Substitutions in a nanobody designed against a YqcC family protein

Target, a YqcC family protein from Gammaproteobacteria (possibly one domain of it): MRRGVRLGELLLDLEAALRKAALWESQPPDPQALASTEPFCIDTLDFCQWLQFVFLPRMHEILDAGLPLPDKCAIAEMAEVHFAAVATSCDSVMQVLRRIDAVVAEKPGFPVRR

Starting nanobody (both chains are numbered sequentially): QVQLVESGGALVQPGGSLRLSCAASGFDVGIYLIRWYRQAPGKEREWVAGMMAFLGLYSYEDSVKGRFTISRDDARNTVYLQMNSLKPEDTAVYYCNVLARGDYWGQGTQVTVSS

Predicted complex (target, then binder):
């Protein structure tokens, strides 16, 4: 499927962008952070750890298992809040996240002139 | 603006079933972390269930696993909590919550499980 193939490529681009920005960790987070009682570790991981250890593995699983892709995604919106709050900017990571949101949201009738 | 309105709370006999609804506006229920919490009289509020539908992730507190199901209807922008095999200890006010750019709560709906 075209969306699934492009999304898979963007997930690899996201890993590459995180590695380039030195935001990719070689070891998993503290086990206590992974044992959060709130769902999906959203309250105990920083956003880049969440991308690496929750978002990317789950998205790869969705693609590998042929599960339904969502129609909507606001991952770049979450990232904008994170990067503004910590006064850190990584344009390459942000650009990839915006493309992920765009591919997920593609629908017939978008004004694409190609 | 973000608004959440719970409904469906009722008095029900033990062993019964009930479906709570959380009508959402100002955001899409499929994009953000949606949670159900409950607060019984004299107790602290506790997390019950969570859903991040975009990632197909669903999670439940141990005492409700197998009995409660969180789900959504995208056309109605509504989240549900289906509660089966209800017990007196499930008696509480149930709250819907979204974590987006902020932490937003509904007003709550009362569920009473009594003979």
């Amino acid at each position: 499927m075209r969306r699934g193939v492009r999304l898979g490529e963007l997930l690899l681009d996201l890993e590459a962008a995180l590695r380039k920005a030195a935001l990719w960790e070689s070891q998993p987070p503290d086990p206590q952070a992974l044992a959060s009682t709130e769902p999906f570790c959203i309250d105990t991981l920083d956003f880049c750890q969440w991308l690496q250890f929750v978002f990317l593995p789950r998205m790869h699983e969705i693609l590998d298992a042929g599960l339904p892709l969502p129609d909507k995604c606001a991952i770049a919106e979450m990232a904008e809040v994170h990067f503004a709050a910590v006064a850190t900017s990584c344009d390459s990571v942000m650009q990839v996240l915006r493309r992920i949101d765009a591919v997920v949201a593609e629908k017939p009738g978008f004004p694409v002139r190609r | 603006q973000v608004q959440l309105v719970e409904s469906g709370g009722a008095l029900v006999q033990p062993g019964g079933s009930l479906r709570l609804s959380c009508a959402a506006s100002g955001f899409d229920v499929g994009i953000y972390l949606i949670r159900w919490y409950r607060q019984a009289p004299g107790k602290e509020r506790e997390w019950v269930a969570g859903m991040m539908a975009f990632l197909g992730l669903y999670s439940y507190e141990d005492s409700v696993k197998g009995r409660f199901t969180i789900s959504r209807d995208d056309a109605r922008n509504t989240v549900y909590l289906q509660m089966n095999s209800l017990k007196p200890e499930d008696t509480a006010v149930y709250y819907c919550n979204v974590l987006a750019r902020g932490d937003y709560w509904g007003q709550g709906t009362q569920v009473t499980v009594s003979s």

No binding was measured, and every structure and effect described here is a prediction.

(1) The first candidate combined G30E and I31A in CDR1. The starting binder could not be placed reliably on the target, so neither original residue had known contacts. Our model estimated that the pair boosted binding, and it became the working design. E30 lay against target D71 and hydrogen-bonded to its backbone, despite their like charges. A31 packed against target K72 and C73 and formed a main-chain hydrogen bond with A74. The pair may have seated CDR1 on this loop, although their separate contributions were unresolved.

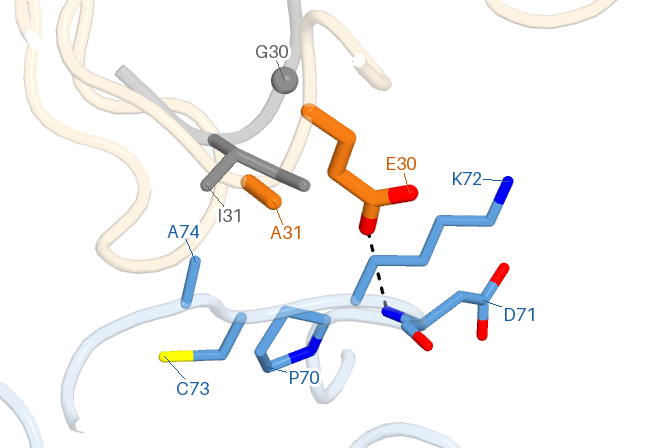
G30E and I31A beside target residues P70 to A74, with old side chains in gray, new ones in orange and the target in blue. Each close-up shows one of several predicted models, with close polar atoms joined by dashes; the text follows the consensus of the predictions, so the two can differ.

(2) G56Q replaced a CDR2 glycine whose backbone hydrogen-bonded to target R58. The substitution likely made the nanobody a tighter binder than the working design, and it was kept. Q56 preserved that bond and added another to the backbone of target P68. Its polar side chain probably supplied an anchor that glycine could not.

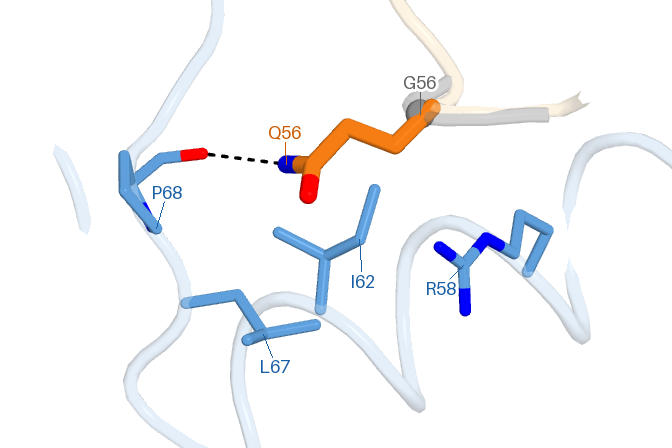
G56Q with target R58, I62, L67 and P68.

(3) L57F and Y58S altered adjacent CDR2 residues. L57 had packed against target F40 and R58, while Y58 only grazed F40. Compared with the working design, the pair was predicted to reduce affinity and was discarded. F57 retained F40 but lost R58, S58 remained peripheral, and binder F54 gained contact with target F55. The ring may have fitted less well than leucine, but the serine could also have been responsible.

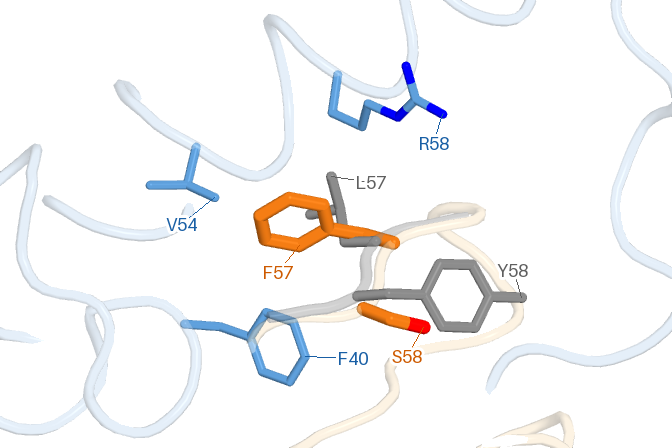
L57F and Y58S with target F40, V54 and R58.

(4) L57V shortened the same leucine, which lay against target F40 and R58. Modelled binding of this candidate showed a large loss relative to the working design. V57 still touched both partners, but binder S59 lost its packing on F40. A shorter side chain, branched close to the backbone, may have filled the site poorly and shifted the neighboring residues.

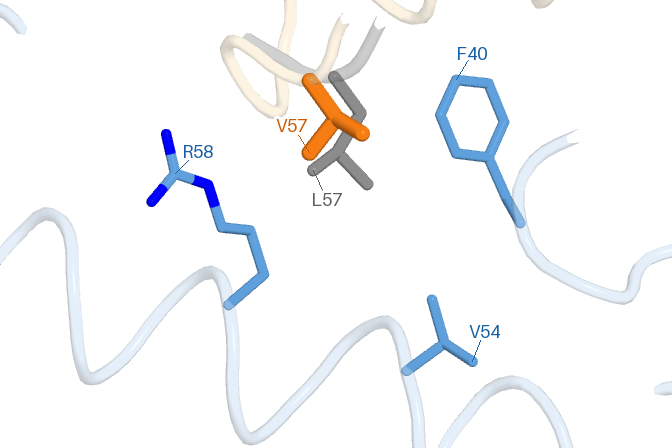
L57V with target F40, V54 and R58.

(5) M51K and Q56Y were introduced together in CDR2. M51 had made marginal contact with target F40, and Q56 had hydrogen-bonded to R58 and the P68 backbone. Our model estimated that the pair greatly diminished binding, and it found no reliable binding orientation. Losing the glutamine's bond or placing a charge at a hydrophobic position could have been the cause; the two were not separated.

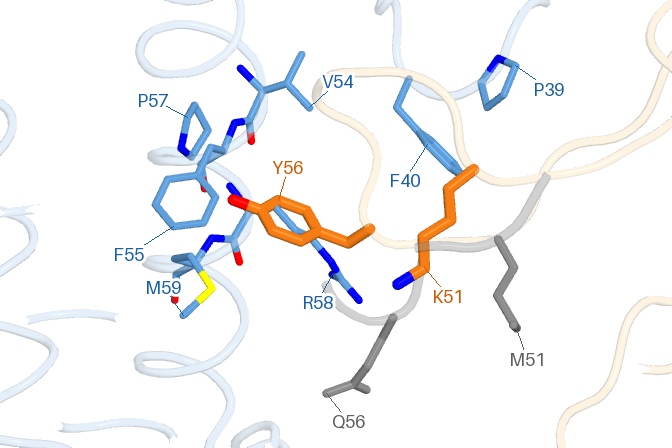
M51K and Q56Y overlaid on the earlier design's pose, with target residues including P39, F40, F55 and R58.

(6) R101W replaced a CDR3 arginine that formed salt bridges with target E77 and E80, packed on E77 and V81, and made a backbone hydrogen bond to E77. The candidate was likely neither a tighter nor a looser binder, and the working design retained arginine. W101 kept the packing without the polar bonds, and binder Y32 lost its packing on E77. The broad indole surface may have compensated for the missing salt bridges.

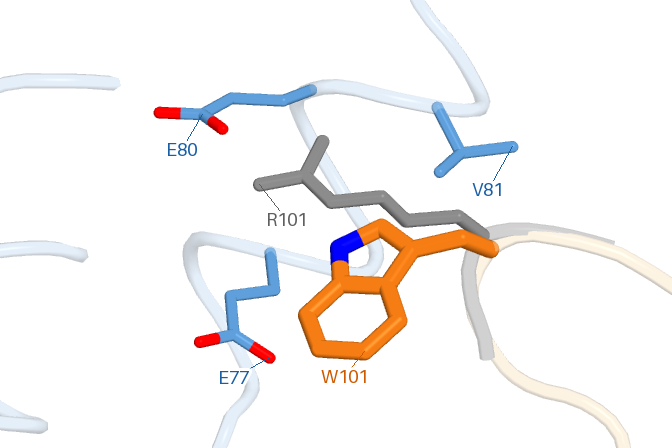
R101W with target E77, E80 and V81.

(7) L57I exchanged the leucine on target F40 and R58 for its isomer. Compared with the working design, it was predicted to reduce affinity. I57 contacted both residues, while binder S59 shifted from target F40 to P39. Because size and hydrophobicity were essentially unchanged, the position of the side-chain branch probably mattered, as suspected for valine.

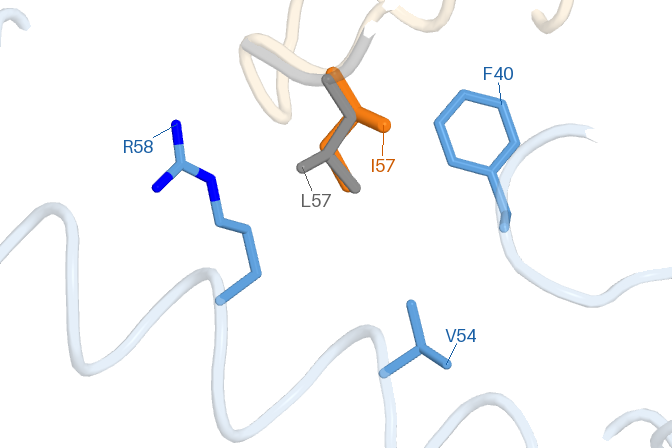
L57I with target F40, V54 and R58.

(8) A31E in CDR1 was paired with L57W in CDR2. A31 had packed on target K72 and C73 and bonded to the A74 backbone, and L57 had rested on F40 and R58. Computed binding fell far below that of the working design, and the candidate could not be docked with confidence. Both substitutions added bulk at contact positions, so crowding was plausible at either site.

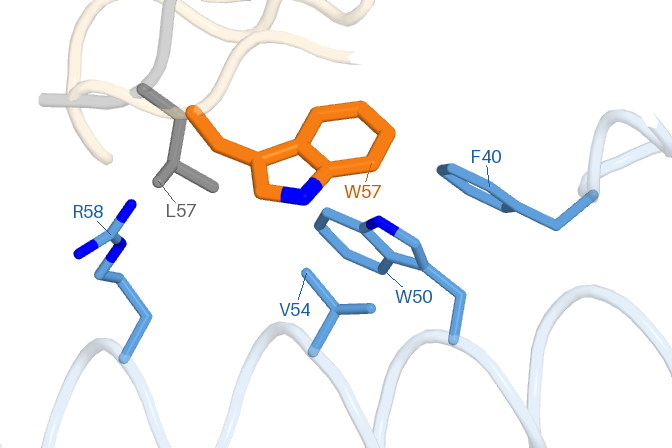
L57W with target F40, W50, V54 and R58.

(9) L55F enlarged a CDR2 leucine that packed among target W50, F55, R58 and M59 and made a backbone hydrogen bond to R58. Our model estimated that this sharply diminished binding, leaving no dependable bound structure. The largely hydrophobic site presumably accommodated leucine closely and lacked room for a rigid ring.

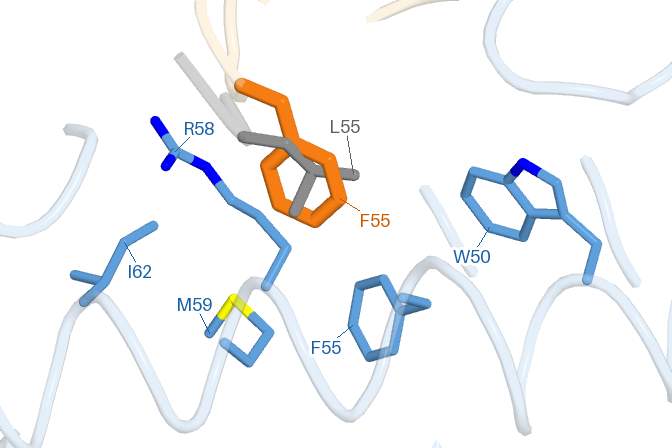
L55F with target W50, F55, R58, M59 and I62.

(10) The next candidate carried G50F in CDR2 and R101V in CDR3. G50 had only skirted target P39 and F40, whereas R101 had salt-bridged E77 and E80 and packed on E77 and V81. The pair likely made the nanobody a looser binder than the working design. F50 packed on P39 and F40, but V101 scarcely reached E77 and V81. Unlike tryptophan, valine may have been too small to offset the lost salt bridges, although a cost from F50 could not be excluded.

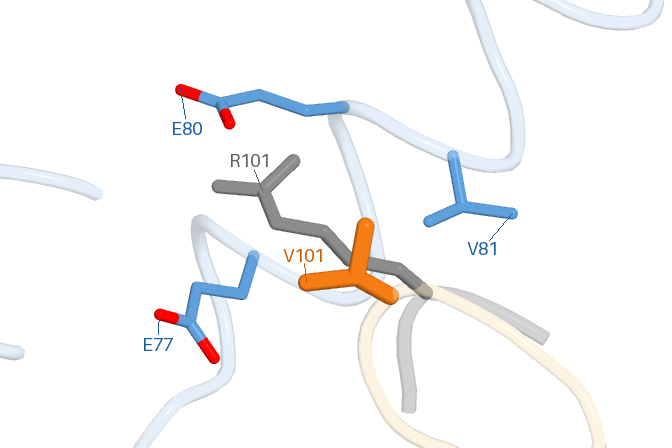
R101V with target E77, E80 and V81.

(11) R35Y replaced an arginine at the end of CDR1 that packed on target P39. It was predicted to reduce affinity substantially compared with the working design. Y35 still packed on P39, binder S59 also reached P39, and binder L33 gained contact with target M78. These contacts did not account for the loss.

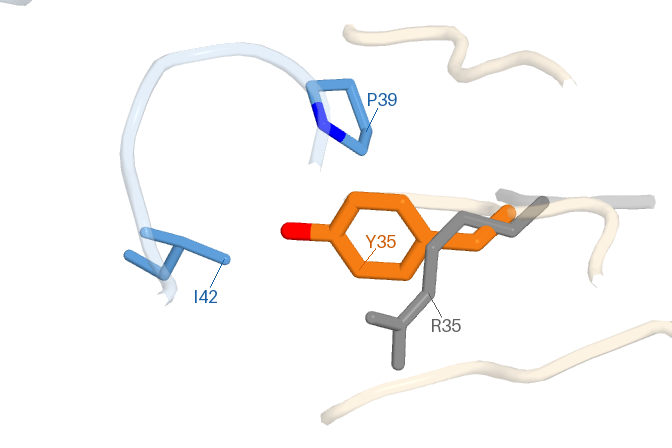
R35Y with target P39 and I42.

(12) A31E was next made alone, at the alanine that contacted target K72, C73 and the A74 backbone. Modelled binding showed a loss relative to the working design. E31 packed against all three residues, but the main-chain hydrogen bond was absent and no salt bridge formed with K72. The larger, charged side chain probably hindered a close approach to the loop. The loss was smaller than in candidate 8, suggesting that L57W had added a penalty there.

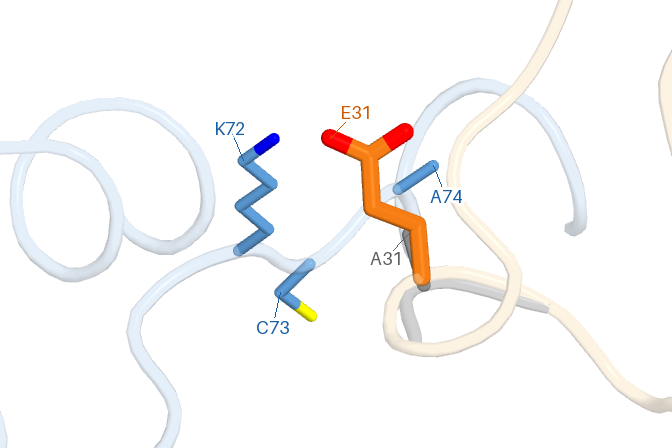
A31E with target K72, C73 and A74.

(13) E30H replaced the glutamate that packed on target D71 and bonded to its backbone, close to its negative charge. Our model estimated that the substitution diminished binding. H30 packed on target K72 instead and lacked the hydrogen bond, while binder F54 gained contact with target F55. The hold on D71 was apparently worth more than relief from the like-charge pairing.

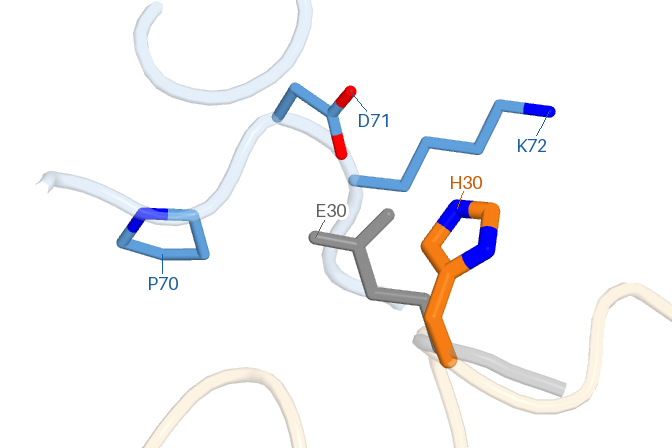
E30H with target P70, D71 and K72.

(14) A100K lengthened a CDR3 alanine that had only lightly touched target E77 and V81. It likely made the nanobody a tighter binder and was adopted into the working design. K100 formed a salt bridge with E77. The long, positively charged side chain presumably complemented this acidic helix face, alongside binder R101.

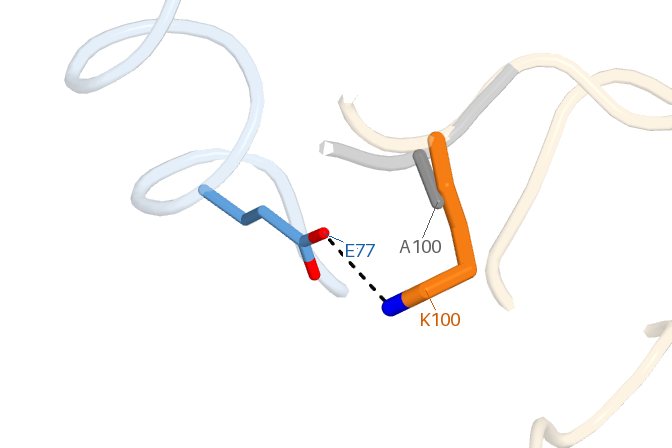
A100K with target E77.

(15) L57Y placed a phenol ring at the leucine that contacted target F40 and R58. Compared with the updated working design, it was predicted to reduce affinity greatly. Y57 kept only F40. Binder L33 lost target I42 and binder S59 lost F40, although A31 regained a main-chain bond with target A74 that the working design by then lacked. As suspected for phenylalanine, the ring probably fitted poorly, here disturbing the surrounding packing.

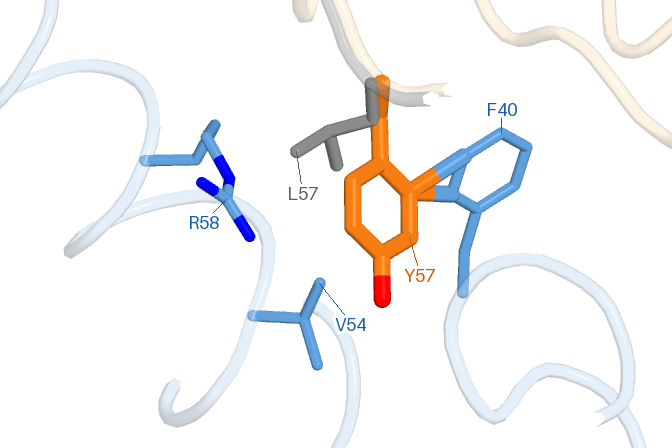
L57Y with target F40, V54 and R58.

(16) K100N replaced the lysine that was salt-bridged to target E77. Computed binding showed a large loss relative to the working design. N100 made only slight contact with E77. Like the original alanine, asparagine was uncharged and relatively short, which suggested that lysine's charge and reach underlay its benefit.

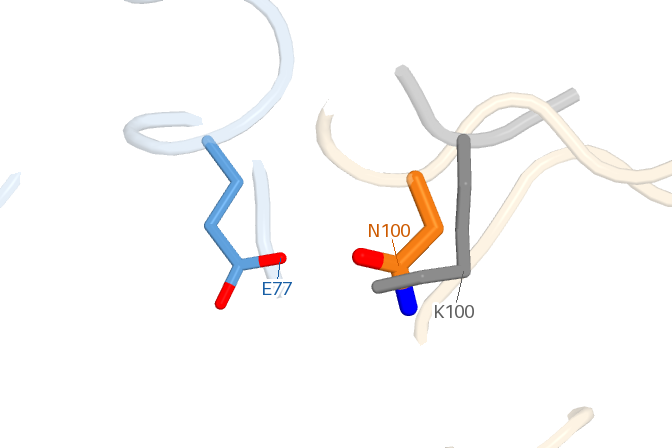
K100N with target E77.

(17) F54D replaced a CDR2 phenylalanine that packed on target P70 and C73. Our model estimated that it severely diminished binding, and no confident placement was obtained. Aspartate removed a large nonpolar surface and would have brought a negative charge to a hydrophobic contact, either of which could have been costly.

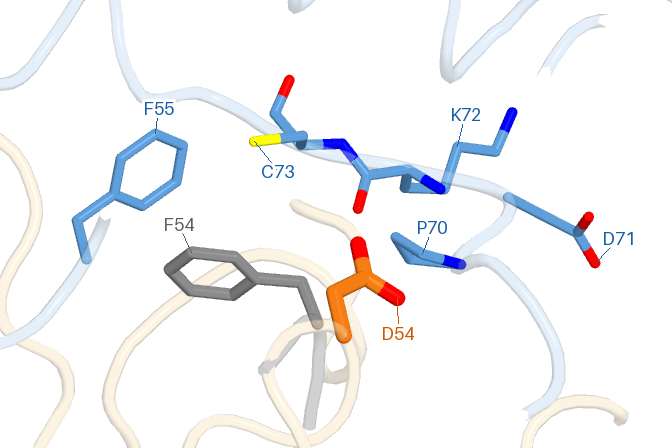
F54D overlaid on the earlier design's pose, with target F55 and P70 to C73.

The best design overall was candidate 14, which carried G30E, I31A, G56Q and A100K. Its predicted binding was far better than that of the starting nanobody, and its interface was modelled with moderate confidence.

Final sequence: QVQLVESGGALVQPGGSLRLSCAASGFDVEAYLIRWYRQAPGKEREWVAGMMAFLQLYSYEDSVKGRFTISRDDARNTVYLQMNSLKPEDTAVYYCNVLKRGDYWGQGTQVTVSS

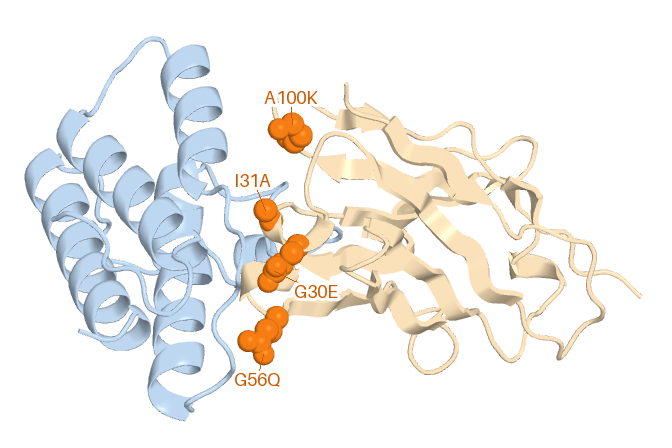
The final complex, with the target in pale blue, the binder in pale orange and the side chains that differ from the start as orange spheres.

The predictions favored a closely fitted hydrophobic center in CDR2: binder F54 on target P70 and C73, L55 among target W50, F55, R58 and M59, and L57 on target F40 and R58. Binder L33, R35, W47, M52 and S59 extended the contact over the target's T37 to I42 loop, though only R35 among them was varied. Around this center, the predictions favored glutamate at 30 and glutamine at 56 to bond with the target backbone, a small residue at 31, and lysine at 100 opposite target E77. Position 101 accepted arginine or tryptophan, both large enough to reach target E77 and V81. The predictions argued against beta-branched or aromatic residues at 57, phenylalanine at 55, acidic residues at 31 or 54, histidine at 30, tyrosine at 35 and a short neutral side chain at 100.